# Side-chain swaps in an antibody against a HicA toxin

The surface covered by this antibody Fv spans several helices and neighboring loops of a bacterial HicA family toxin, part of a type II toxin-antitoxin system. Every structure and binding effect described here was computed, not measured.

Target: MTSVEKLFDRFLNCPSGLRYVEIERVLIYVGFQKILAKGSHVKFKHCNLKSDLIIPVHGNDCKSFYKIYVAKIVKKLMYEKSKK

Starting binder: VH: DVQLQESGPSLVKPSQTLSLTCSVTGDSKKLFIWSWIRKFPGNRLEYMGFVNYFDKSIYNPSLKSRISITRDTSKNQYYLDLNSVTTEDTATYYCANPVVGYWGQGTLVTVSA VL: DIVLTQSPATLSVTPGNSVSLSCRASQSVSENLHWYQQKSHESPRLLIKYASESASGIPSRFSGSGSGTDFTLSINSVETEDFGMYFCQQSITTPWTFGGGTKLEIK

Numbering is sequential along each chain, rather than following an antibody scheme. At the start, the heavy chain covered a hydrophobic patch around target Y29 and M78 and reached the loop holding C47. The light chain faced target E24, R25 and the loop holding Q33.

## 1. Light S91E

With light S91E engineered in, the binder was predicted to be a looser partner. The serine, in CDR-L3, had grazed target I28. The variant could not be placed reliably, but a charge beside that hydrophobic side chain was plausibly costly. The starting design remained the running best.

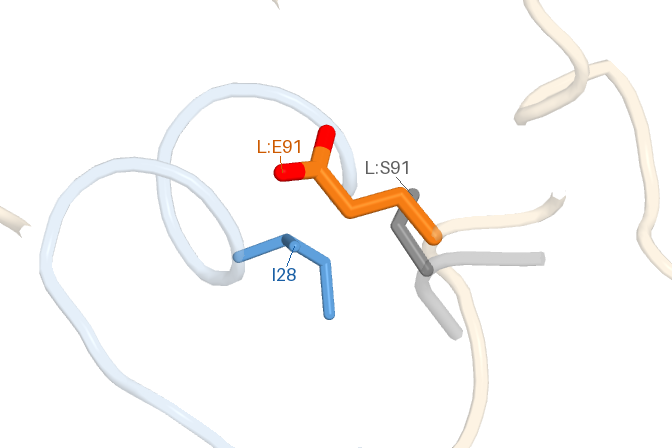
Light S91E beside target I28, with the old side chain gray, the new one orange and target residues blue. The close-ups each come from a single predicted structure, whose polar contacts are dashed; the discussion ignores those that don't recur across predictions.

## 2. Light T94S

The light T94S variant was about level with the running best in predicted binding. This CDR-L3 position lost its backbone hydrogen bond to target Q33 but kept another hydrogen bond and its packing there. Threonine's methyl group seemed dispensable, though the swap was not adopted.

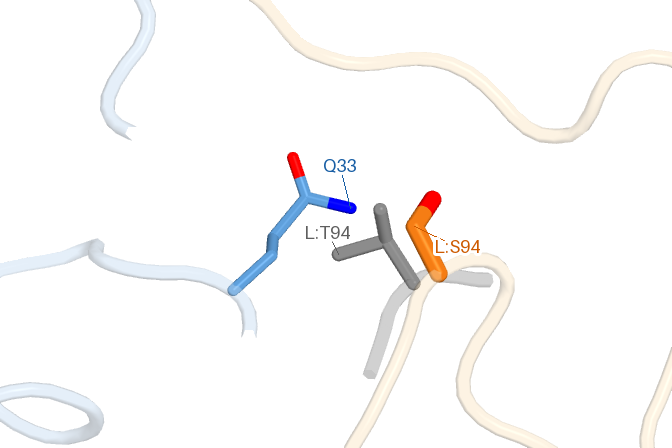
Light T94S with target Q33.

## 3. Heavy F32E and I58M

Applied together, heavy F32E and I58M strongly disfavored modelled binding and were dropped. F32, in CDR-H1, had nestled against target F8, Y29, V30 and M78, while I58, in CDR-H2, had touched target C47. No dependable pose emerged. Burying glutamate among hydrophobic residues was the likelier problem, but the pair could not be separated.

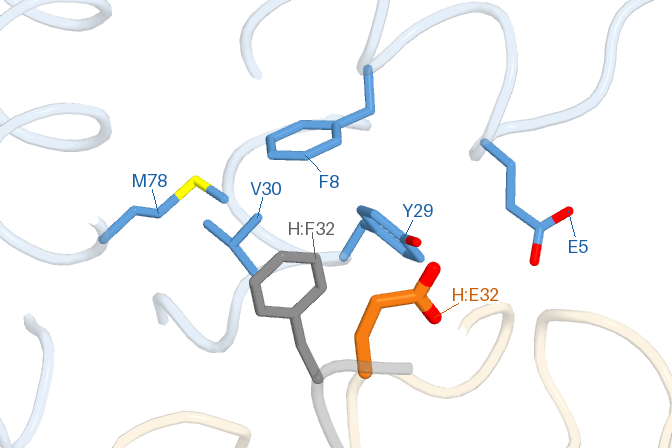
Heavy F32E, laid onto the earlier design's pose, with target E5, F8, Y29, V30 and M78.

## 4. Light T93S and T94S

With light T93S and T94S built in, predicted affinity was essentially unchanged. Position 93 lost its hydrogen bond to the backbone of target K34, while S94 kept a backbone hydrogen bond and packing with target Q33. Neither threonine appeared essential, and the running best stood.

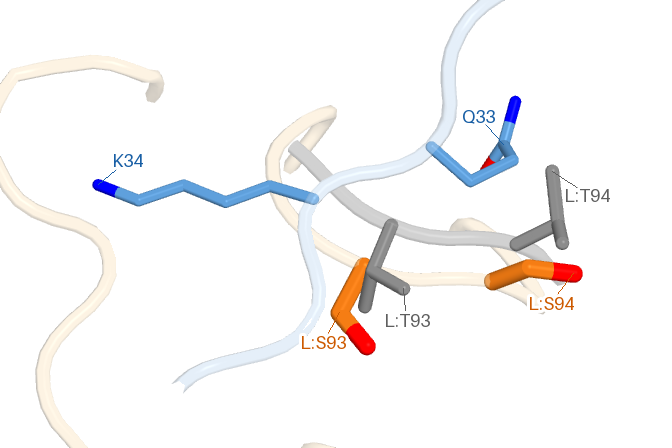
Light T93S and T94S with target Q33 and K34.

## 5. Heavy F32Q

The heavy F32Q variant was predicted to be a far weaker binder and was discarded. Its pose was also uncertain. Glutamine is uncharged, so this result suggested that the patch around target F8, Y29, V30 and M78 needed the ring's hydrophobic bulk, beyond simply an absence of charge.

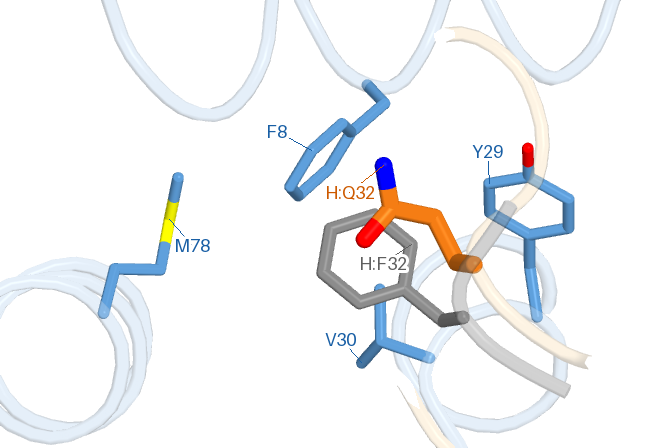
Heavy F32Q with target F8, Y29, V30 and M78.

## 6. Heavy K30R and light W96Y

Applied to the running best, heavy K30R and light W96Y favored computed binding, and both were kept. In CDR-H1, arginine preserved lysine's salt bridge with target D9 and backbone hydrogen bond to Y29, and added packing against target M1 and E5. Light Y96, like the tryptophan, only brushed target I28. Arginine's longer reach may have helped, but neither swap was tested alone.

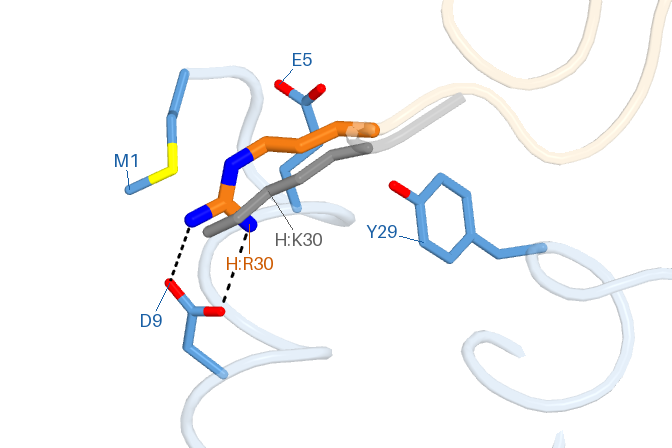
Heavy K30R with target M1, E5, D9 and Y29.

## 7. Light E53M

Engineering in light E53M made for a much looser predicted partner. The CDR-L2 glutamate had formed a salt bridge with target R25, which neutral methionine cannot do. That loss was a likely cause, although the variant had no trustworthy pose. The glutamate stayed.

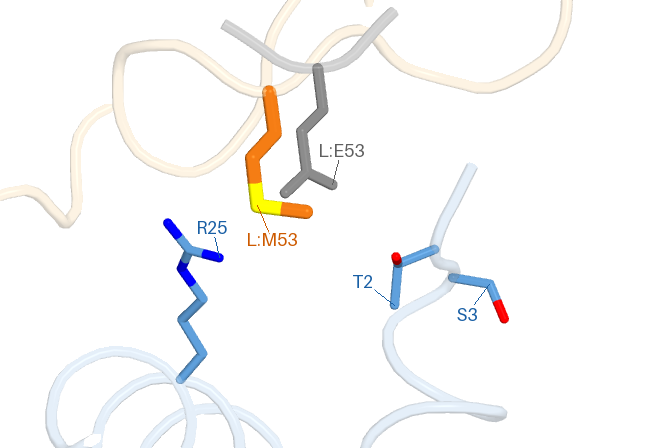
Light E53M with target T2, S3 and R25.

## 8. Heavy F54W

The heavy F54W variant was a far stronger binder in the prediction and became the running best. In CDR-H2, tryptophan retained phenylalanine's packing against target H46, N48, L77, M78 and K81, and added a hydrogen bond to the L77 backbone. Indole offers both a broader ring and an NH donor, which probably suited this partly polar site.

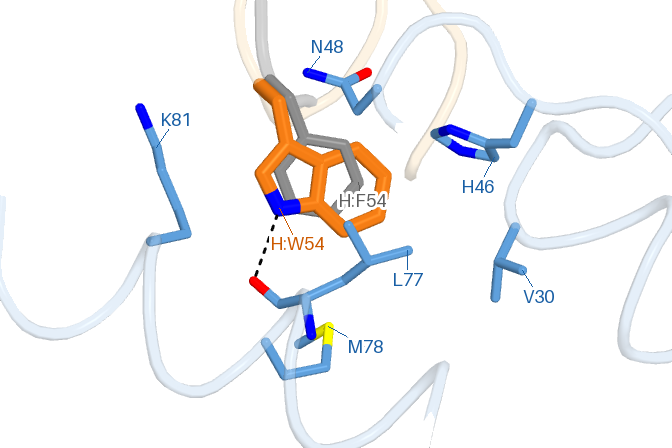
Heavy F54W with target V30, H46, N48, L77, M78 and K81.

## 9. Light N32R

Applied to the running best, light N32R sharply disfavored predicted binding and was rejected. The CDR-L1 asparagine had hydrogen-bonded to target E24. Arginine made a salt bridge there but also brought its positive charge close to target R25, and light S30 lost its own bond to E24. Repulsion and disturbed neighbors may have outweighed the new ion pair.

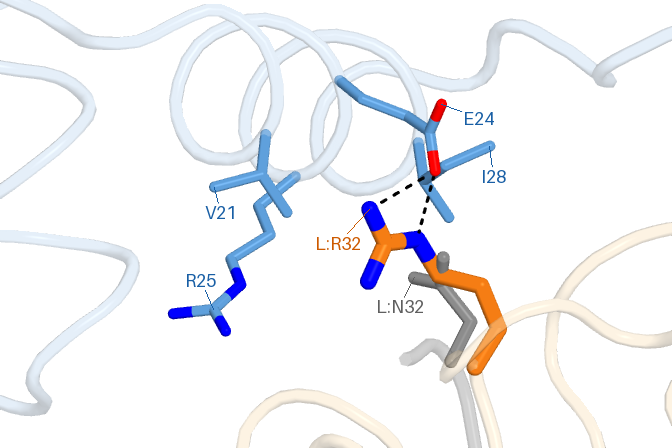
Light N32R with target V21, E24, R25 and I28.

## 10. Heavy I58L

With heavy I58L engineered in, the target was expected to gain a tighter partner, and the swap was kept. Leucine maintained the packing on target C47 and also reached Q33. Heavy F50 gained contact with C47, and heavy Y53 a backbone hydrogen bond to target K81. Moving the side chain's branch outward may have seated CDR-H2 better.

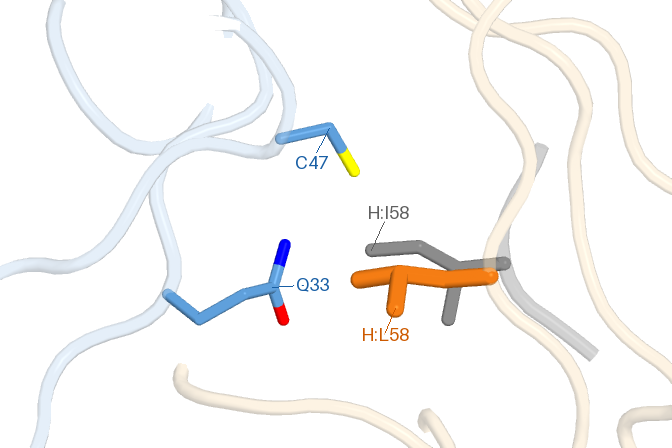
Heavy I58L with target Q33 and C47.

## 11. Heavy F50M and light S30G, S91I and T93V

The variant combining heavy F50M with light S30G, S91I and T93V was little different in modelled binding. M50 gave up the packing on target C47, and G30 the hydrogen bond to target E24. Light I91 and V93 touched the target only faintly, like their predecessors. Gains and losses may have cancelled, and none of the swaps went forward.

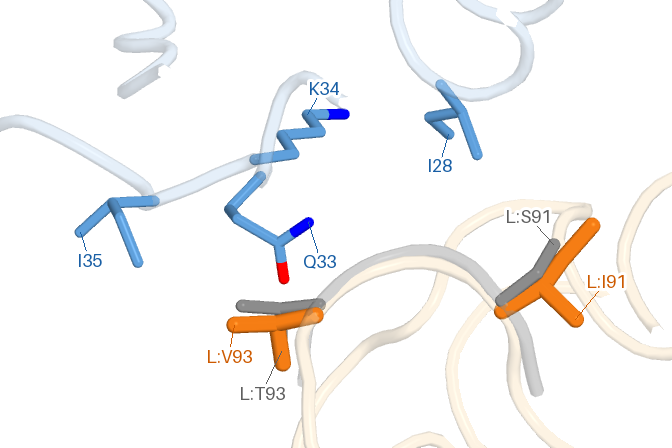
Light S91I and T93V with target I28, Q33, K34 and I35.

## 12. Heavy V99I

Applied to the running best, heavy V99I was roughly neutral for predicted binding. Both side chains packed from CDR-H3 against target I28, and the extra carbon found no new partner. Valine stayed.

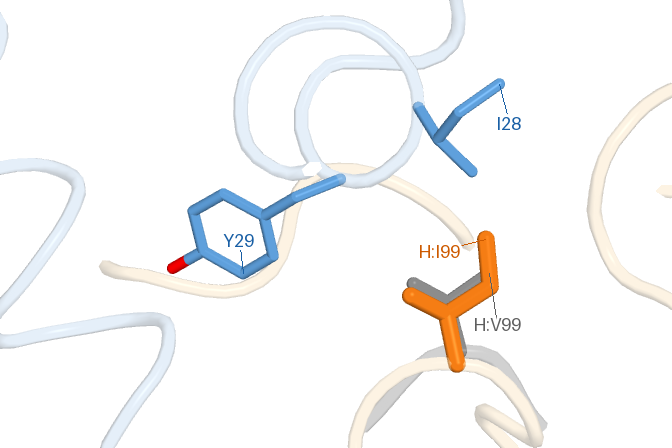
Heavy V99I with target I28 and Y29.

## 13. Heavy L58T

With heavy L58T introduced, the binder became a looser partner by prediction. Threonine lost leucine's packing on target Q33 and scarcely reached C47, while the heavy F50 and Y53 contacts gained in step 10 disappeared. The position seemed to need a longer hydrophobic side chain, and leucine was retained.

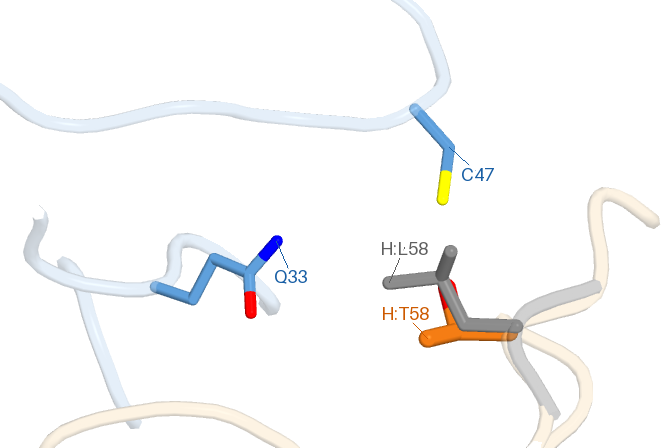
Heavy L58T with target Q33 and C47.

## 14. Heavy V99I and light T94S

The variant with heavy V99I and light T94S roughly matched the running best in computed binding. I99 still leaned on target I28, while S94 kept the backbone hydrogen bond to target Q33 but shed its packing. Two individually neutral swaps stayed neutral together and were set aside.

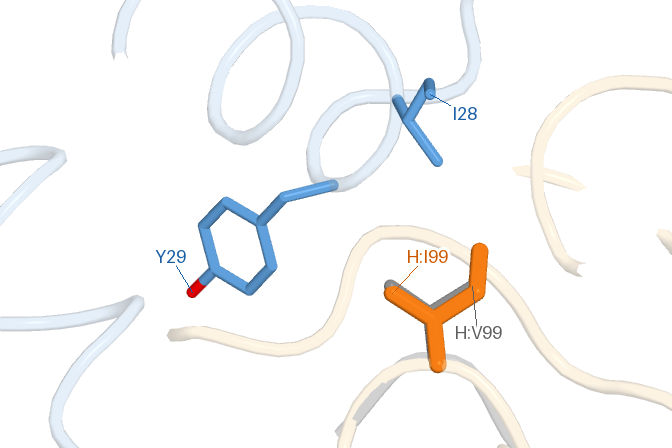
Heavy V99I with target I28 and Y29.

## 15. Heavy S57D and light S30V

Applied together, heavy S57D and light S30V disfavored predicted binding and were dropped. Position 57 only skimmed target C47 before and after, while V30 lost the hydrogen bond to target E24. That bond had also vanished in step 11 without a net penalty, so the contacts left the decline unexplained.

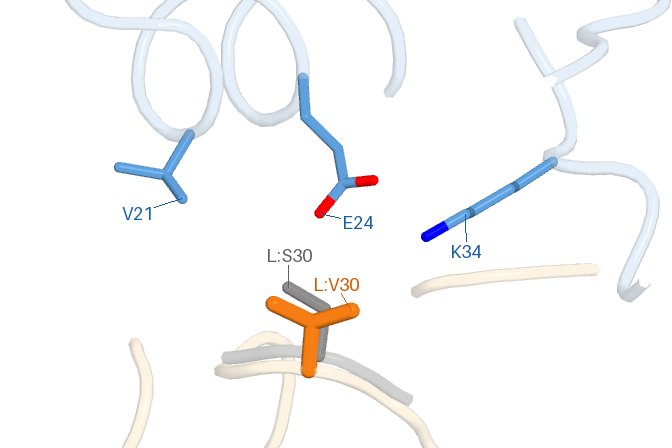
Light S30V with target V21, E24 and K34.

## 16. Light N32F, S54L, S91F and T94S

Engineering in light N32F, S54L, S91F and T94S gave a tighter predicted partner, and all were kept. F32 traded a hydrogen bond to target E24 for packing against E24, R25 and I28, and F91 settled onto I28. L54 made no lasting target contact, S94 kept its backbone bond to target Q33, and light S30 switched from target E24 to K34. The rings plausibly covered hydrophobic surface without the charges tried in steps 1 and 9, though neither was tested alone.

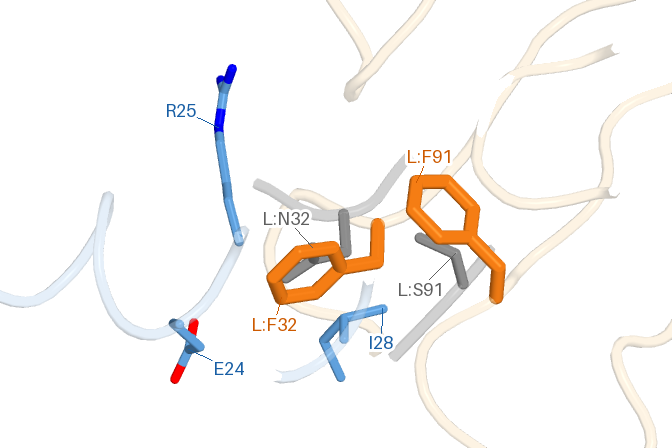
Light N32F and S91F with target E24, R25 and I28.

## The resulting design

Step 16 produced the overall best design, with a confidently modelled interface and far stronger predicted binding than the start. It carried heavy K30R, F54W and I58L, and light N32F, S54L, S91F, T94S and W96Y.

Final binder: VH: DVQLQESGPSLVKPSQTLSLTCSVTGDSKRLFIWSWIRKFPGNRLEYMGFVNYWDKSLYNPSLKSRISITRDTSKNQYYLDLNSVTTEDTATYYCANPVVGYWGQGTLVTVSA VL: DIVLTQSPATLSVTPGNSVSLSCRASQSVSEFLHWYQQKSHESPRLLIKYASELASGIPSRFSGSGSGTDFTLSINSVETEDFGMYFCQQFITSPYTFGGGTKLEIK

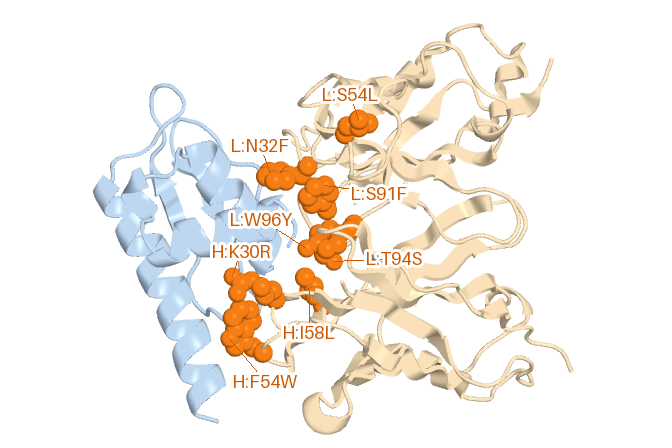
The final complex, with the target pale blue, the binder pale orange and side chains that differ from the start as orange spheres.

## What this target wants

On the heavy chain, the predictions favored phenylalanine at 32 against target F8, Y29, V30 and M78, tryptophan at 54 to pack and hydrogen-bond at target L77, and leucine at 58 beside target C47. Arginine at heavy 30, paired with target D9, was favored as part of a double swap.

On the light chain, they favored glutamate at 53 opposite target R25 and, within a combined change, aromatic rings at 32 and 91 over target I28. Serine served about as well as threonine at light 93 and 94.

They argued against polar side chains at heavy 32, a short polar one at heavy 58, an acid at light 91, and losing the acid at light 53. They also disfavored arginine at light 32, where a salt bridge to target E24 came with a like charge next door.